The target is a DsrH/TusB family sulfur metabolism protein from an unclassified Psychrosphaera, possibly a single domain of it.

Target sequence: MTTTNSLHILFTSDQWNNVKQLLSSGDKVVFTQDAVYRLPTIKPIDNISFFARELDCSARHIRENEHFEMINDLQWVEFCESANNILSW

Starting nanobody, numbered sequentially along the chain: QVQLVESGGGLVQAGGSLRLSCGASGTTVSDYVTGWYRQASGKQRELVASILPSGSTLYADSVKGRFTISRDNAKNTVYLQMNSLKPEDTAVYYCKAFRIEPGSYSHYWGQGTQVTVSS

Predicted starting complex, target first:
């Protein structure tokens, strides 16, 4: 059975603990809007990739760290296009 | 209730041009990320071009400089102008629109329009 990778998109910081329980190996998590406030405390999870939209980080003064990658609008669209499944929080 | 209808496909000689149209009904197309995808026989569907609600555009490397995506909000229509067509552009072209909000993912596909480029 082919593993299906999901893209999780968070809009608020209070959903992270719920999303964390649903992650499968190979999933991507994109933090947007107020969810980016979670990023200073985020800890790595094996085989899970963390991203944040540049615009949202800039607006909220969230600095880059080694645990996530900032993405621009074009990368954002590319992620949405390539995902087998999208979950919005 | 939301429908996307593609038109403008056909047979054209290499080097020629076509303009595809994606007419939307049941929604306001400018609220969506709207894009064109293509699927050649025996191949996976691939993104060709997208236009965001902001008007920002994205192109696959294989079509940059030859294809232009645009949107006419008054006609609720997204266009793909295809210039300098090559035989490898032969495919069924699909329009897709999507919108992501907290707790909601909306997406719609058109039925497709065939583009055939002869050498």
């Amino acid at each position: 059975m082919t593993t299906t990778n999901s893209l999780h998109i968070l809009f608020t910081s209070d959903q992270w603990n719920n999303v964390k329980q649903l992650l499968s190996s190979g999933d991507k998590v994109v933090f947007t809007q107020d969810a980016v406030y979670r990023l200073p405390t985020i800890k790595p999870i094996d085989n899970i990739s963390f991203f944040a939209r540049e615009l949202d980080c800039s607006a909220r003064h969230i600095r880059e760290n080694e645990h996530f990658e900032m993405i621009n609008d074009l990368q954002w669209v590319e992620f949405c296009e390539s995902a087998n499944n999208i979950l919005s929080w | 209730q939301v429908q996307l209808v593609e038109s403008g496909g056909g047979l054209v000689q290499a080097g020629g041009s076509l303009r595809l149209s994606c007419g939307a009904s049941g929604t306001t197309v400018s609220d969506y990320v709207t894009g064109w995808y293509r699927q050649a026989s025996g191949k996976q569907r691939e993104l060709v071009a997208s236009i965001l609600p902001s008007g920002s555009t994205l192109y696959a490397d294989s079509v940059k400089g030859r294809f232009t995506i645009s949107r006419d909000n008054a006609k609720n229509t997204v266009y793909l102008q295809m210039n300098s067509l090559k035989p490898e552009d032969t495919a069924v072209y699909y329009c897709k629109a999507f919108r992501i909000e907290p707790g909601s993912y909306s997406h719609y596909w058109g039925q497709g329009t065939q583009v055939t480029v002869s050498s």

All structures and binding effects described here come from computation, and none has been measured in a laboratory.

## Position 58

What does L58V, in the nanobody's CDR2, do to the starting design? The calculation favors it, and it becomes the baseline. Leucine lies against the target's helical residues L74 and V77, whereas the shorter valine meets D73 and L74. Two hydrogen bonds also appear, from binder S56 to target D73 and from the backbone of binder S104 to target S88. The smaller side chain may let the nanobody settle differently.

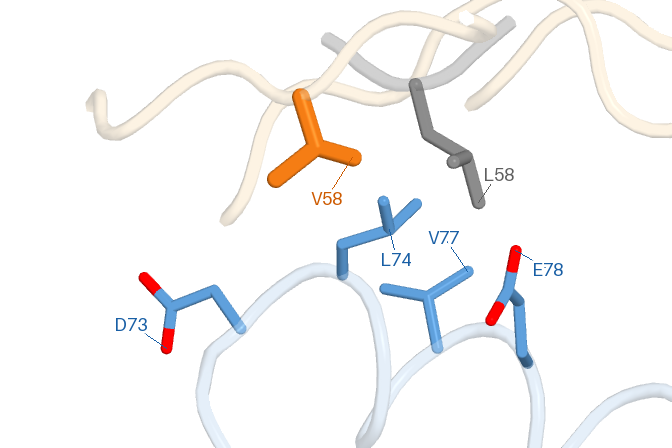
L58V near target D73, L74 and V77, with the old side chain gray, the new one orange and target residues blue. These views use one predicted model apiece and draw its polar contacts as dashes; the text follows the consensus of the predictions, so the two can differ.

## Positions 52 and 98

How does L52I+F98L, spanning CDR2 and CDR3, compare with the baseline? It ranks far lower. In the baseline, L52 rests against target D73 and F98 against target C80. The candidate cannot be placed on the target with confidence, so its contacts offer no explanation, and either mutation could be responsible.

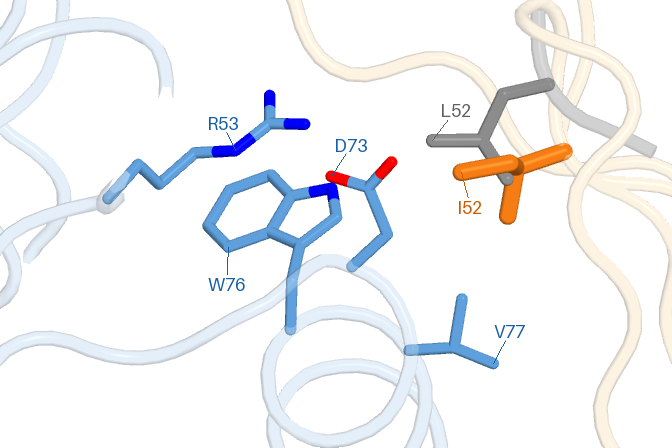
L52I with target R53, D73, W76 and V77.

## Positions 52 and 58

What follows from L52H+V58I, both in CDR2? Predicted affinity falls sharply. I58 still meets target D73 and L74, but the more polar H52 gives up leucine's contact with D73. The two hydrogen bonds gained with L58V vanish, along with a salt bridge between binder K96 and target E81. Losses this widespread suggest that the whole nanobody shifts.

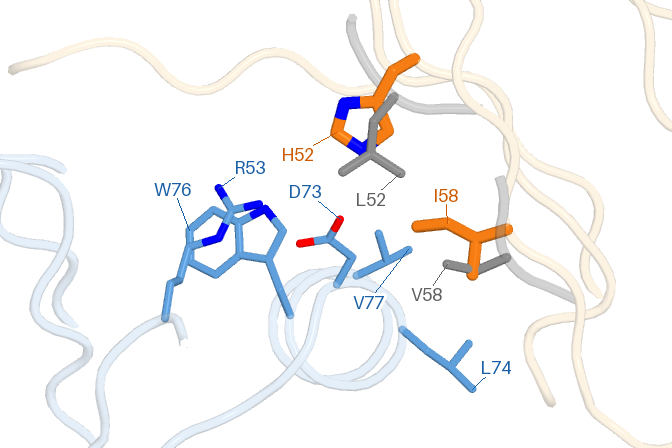
L52H+V58I with target D73, L74, W76 and V77.

## Positions 101 and 104

How does the CDR3 pair E101N+S104N fare? It is inferior by the score. Both positions hydrogen-bond through their backbones to S88, on a target strand, before and after the change. The contacts therefore leave the decline unexplained.

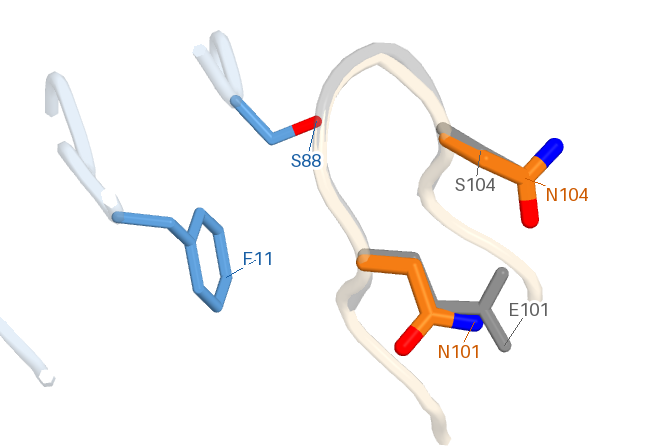
E101N+S104N with target F11 and S88.

## Positions 56 and 103

What is the effect of S56K+G103S, in CDR2 and CDR3? The pair is predicted to destabilize the complex. K56 replaces serine's hydrogen bond to target D73 with a salt bridge, a reasonable match of charges. S103 keeps one hydrogen bond to target S88 but loses glycine's backbone-to-backbone link. That loss may outweigh the salt bridge, although the two mutations are not tested separately.

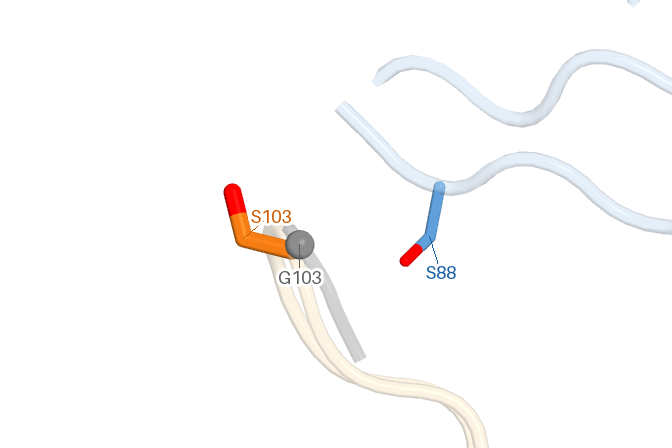
G103S beside target S88.

## Positions 28 and 56

Where does T28N+S56R, in CDR1 and CDR2, rank? It ranks higher and becomes the baseline. Position 28 has no lasting contact with the target as either residue. R56 turns the hydrogen bond with target D73 into a salt bridge, and binder I100 gains a contact with target C80. Arginine's positive, hydrogen-bonding tip suits an aspartate and is a plausible source of the gain, but a contribution from T28N cannot be excluded.

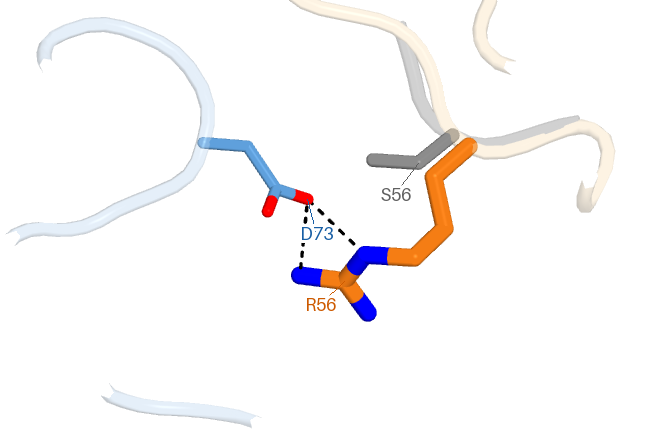
S56R beside target D73.

## Positions 50 and 58

What happens with S50R+V58P in CDR2? The calculation disfavors it. R50 keeps serine's contact with target V77 and adds salt bridges to E78 and E81, while P58 retains target L74 but leaves D73. Binder V33, L52 and F98 gain contact with V77, but binder Y37, L47 and P102 lose target E81, V77 and W89, respectively. The new charge pairs apparently do not make up for this rearrangement.

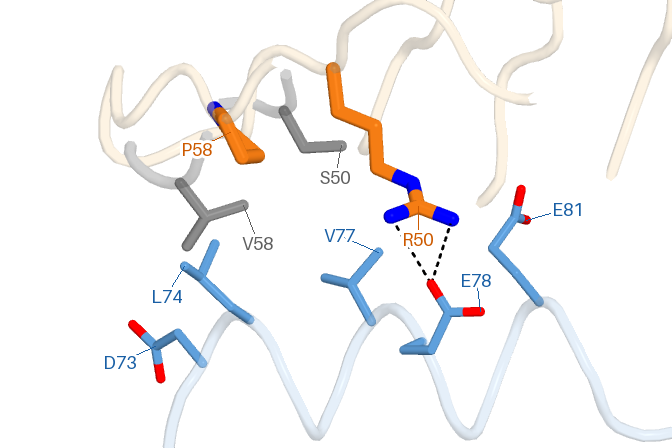
S50R+V58P with target D73, L74, V77, E78 and E81.

## Position 103

What does G103R do on its own? Predicted affinity is essentially unchanged, and the baseline stays. Arginine preserves both of glycine's hydrogen bonds to target S88, including the backbone-to-backbone one. This position can evidently hold a large side chain, which suggests that its backbone is what matters.

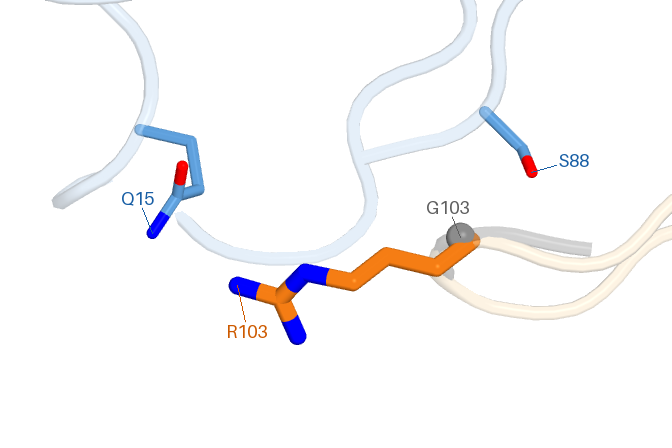
G103R with target Q15 and S88.

## Positions 101 and 103

How is E101D+G103P judged? It is far inferior by the score. D101 loses its backbone hydrogen bond and only grazes target S88. P103 keeps one bond to S88 but loses the backbone-to-backbone link, as might be expected of a rigid residue with no amide hydrogen. Binder P102 moves against S88 and I100 leaves target C80, consistent with a distorted CDR3.

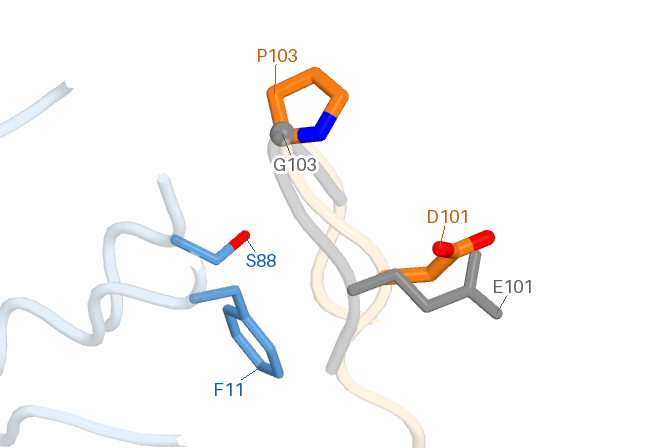
E101D+G103P with target F11 and S88.

## Positions 33 and 101

What comes of V33T+E101L, in CDR1 and CDR3? The pair is predicted to stabilize the complex and is carried forward as the baseline. Position 33 only brushes target V77 either way, and L101 keeps the backbone hydrogen bond to target S88. The contacts do not explain the gain. Leucine may suit the surroundings of target F11 better than a charged glutamate does, but neither mutation is isolated.

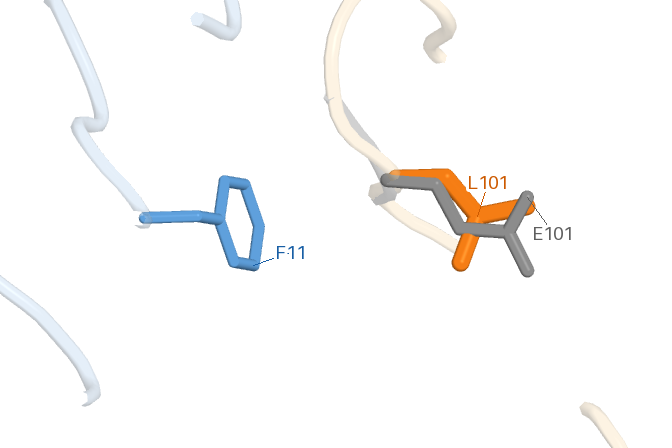
E101L near target F11.

## Positions 96 and 100

How does K96N+I100M, in CDR3, compare? It ranks lower. The short, neutral N96 cannot sustain lysine's salt bridge to target E81. M100 keeps isoleucine's hydrophobic partners, target I9, F11, W76 and I86, and adds C80, while binder F98 gains target V77. However, binder G103 and S104 each lose a backbone hydrogen bond to target S88. The extra nonpolar contact seems a poor trade for these polar links.

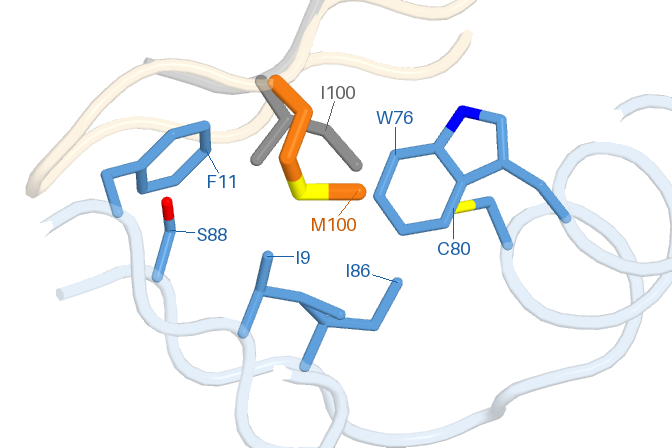
I100M with target I9, F11, W76, C80, I86 and S88.

## Position 98

What does F98L do by itself? Predicted affinity drops steeply. Leucine still touches target C80, but binder I100 loses target I86. The broad aromatic ring may fill this space and support the loop in a way leucine cannot. This mutation could also account for much of the earlier L52I+F98L result.

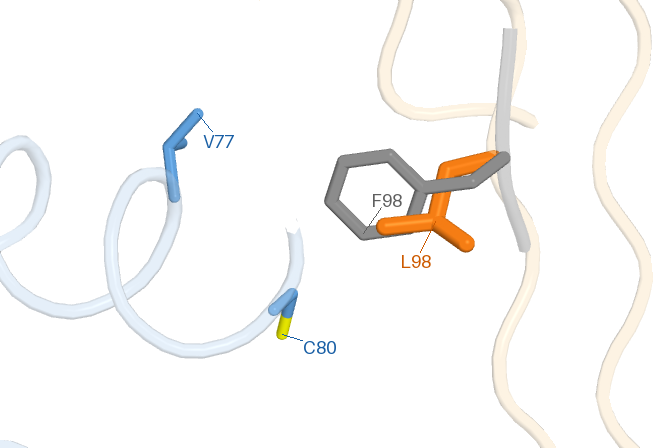
F98L with target V77 and C80.

## Position 104

Does S104T shift the ranking? The candidate ranks about level with the baseline, which is retained. Threonine makes the same backbone hydrogen bond to target S88 as serine, so its extra methyl group appears to matter little.

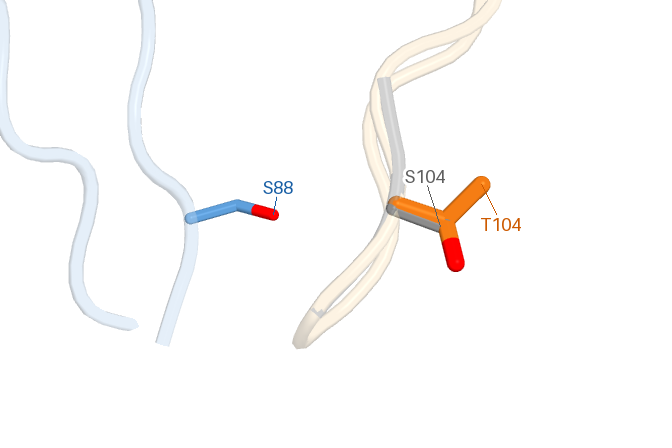
S104T beside target S88.

## Position 102

How does the complex respond to P102Y in CDR3? The calculation strongly disfavors it. Proline sits against F11 in a target loop, whereas tyrosine lies against target W89 instead. The neighboring binder residue G103 loses its backbone-to-backbone bond with target S88. Proline's compact ring probably both fits F11 and holds CDR3 in shape for that bond.

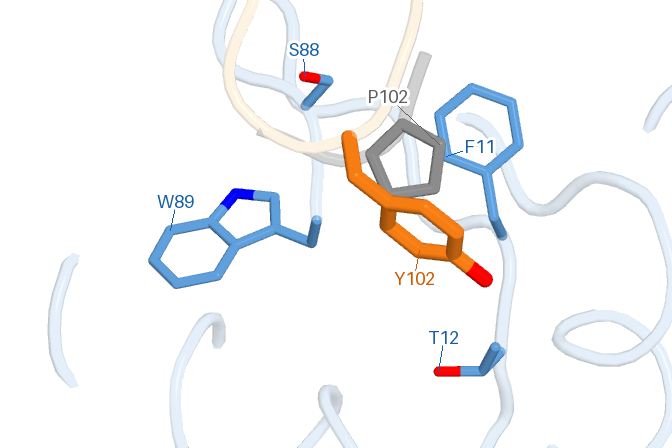
P102Y with target F11, S88 and W89.

## Positions 52 and 56

What is the result of L52V+R56G? It is predicted to destabilize the complex greatly. V52 moves from target D73 to V77, and glycine forfeits arginine's salt bridge to D73 and its contact with target L55. Binder Y37 gains a hydrogen bond to target E81, but binder S50, S104 and W109 lose their links to target V77, S88 and E81, respectively. Releasing D73 at both positions probably loosens the hold of CDR2.

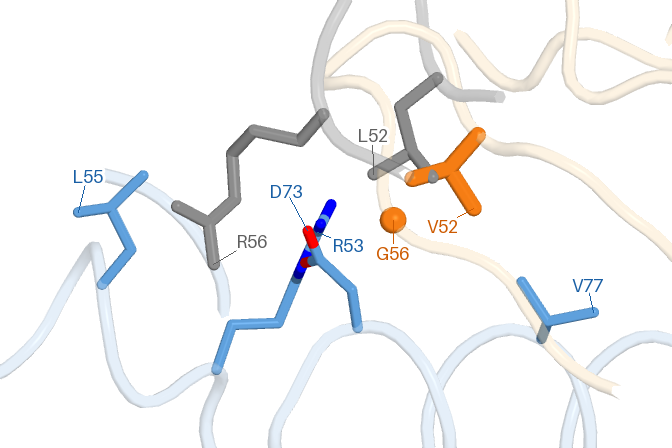
L52V+R56G with target R53, L55, D73 and V77.

## Position 105

What does Y105V change in CDR3? The score hardly moves, and the baseline stands. Valine touches target I86 as tyrosine does, so an aromatic ring seems unnecessary here. Binder F98 gains target V77, while S104 loses its hydrogen bond to target S88, with no clear net cost.

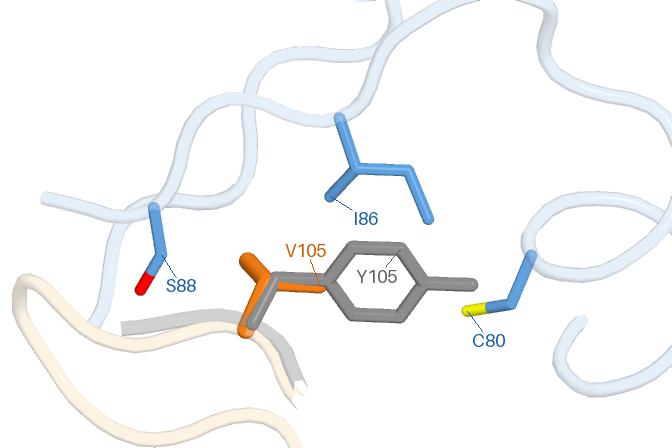
Y105V with target C80, I86 and S88.

## Positions 52 and 56 again

How does L52I+R56L perform? It ranks much lower. I52 leaves target D73 and only skims V77. The uncharged L56 loses the salt bridge and the contact with target L55, making just glancing contact with D73 and L74. Binder V58 slides from D73 to V77, S50 loses V77, L47 moves from V77 to target E81, and Y37 gains a hydrogen bond to E81. Again, the nanobody appears to slip when D73 is released.

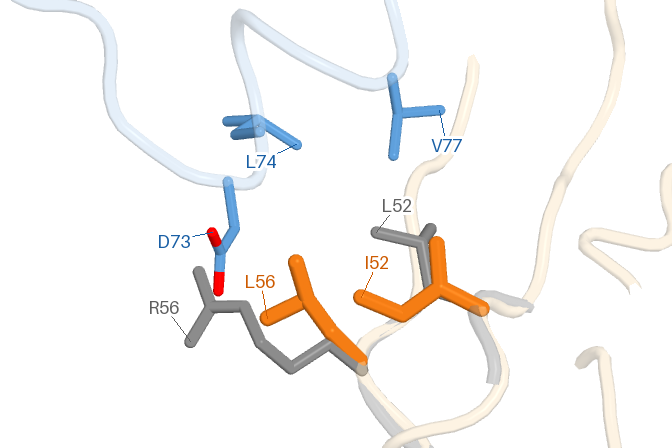
L52I+R56L with target D73, L74 and V77, the old binder laid onto the new pose.

## Positions 98 and 102

What does F98P+P102G do? The calculation heavily disfavors it. It removes the side chains that meet target C80 and F11, and no reliable pose emerges. Adding a proline at one site while replacing another with flexible glycine could reshape CDR3, but there are no dependable contacts to confirm this.

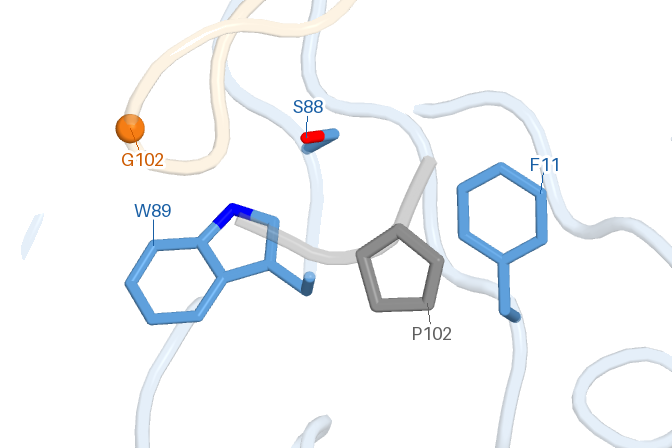
P102G with target F11, S88 and W89, the variant laid onto the earlier design's pose.

## The resulting design

The best design carries L58V, T28N+S56R and V33T+E101L. It is far superior to the starting nanobody by the score, and its interface is predicted with confidence.

Final sequence: QVQLVESGGGLVQAGGSLRLSCGASGTNVSDYTTGWYRQASGKQRELVASILPSGRTVYADSVKGRFTISRDNAKNTVYLQMNSLKPEDTAVYYCKAFRILPGSYSHYWGQGTQVTVSS

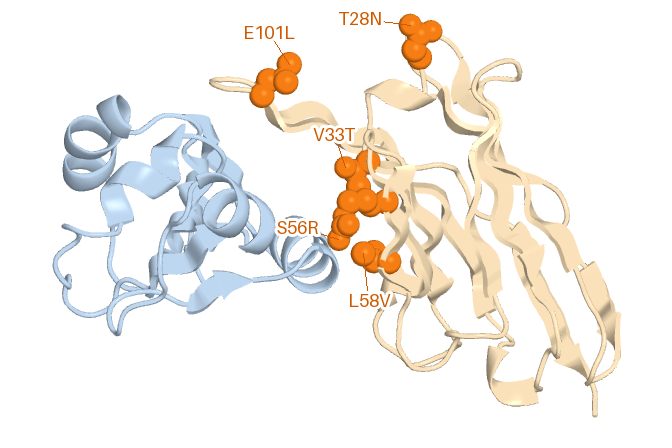
The whole final complex, with the target pale blue, the binder pale orange and side chains that differ from the start as orange spheres.

## What this target wants

Around target D73 and L74, the predictions favor a compact valine at binder position 58, a positively charged arginine at 56 and leucine at 52. Every candidate replacing L52 ranks far lower, though each carries a second mutation. Nearby, binder L47 and S50 meet target V77, while Y37, W109 and the positive K96 meet target E81.

In CDR3, the predictions favor aromatic F98 against target C80, hydrophobic I100 among target I9, F11, W76 and I86, and proline at 102 against F11. Single mutations make the evidence clearest for F98 and P102. Binder positions 101, 103 and 104 bond to target S88 through their backbones, with leucine at 101 in the best design. Arginine at 103, threonine at 104 and valine at 105 are each tolerated.

The calculations argue against shrinking F98, replacing P102, giving up the salt bridges to D73 and E81, or disturbing the backbone pairing between position 103 and S88. They also caution against adding charge pairs or nonpolar contacts at the expense of the existing fit.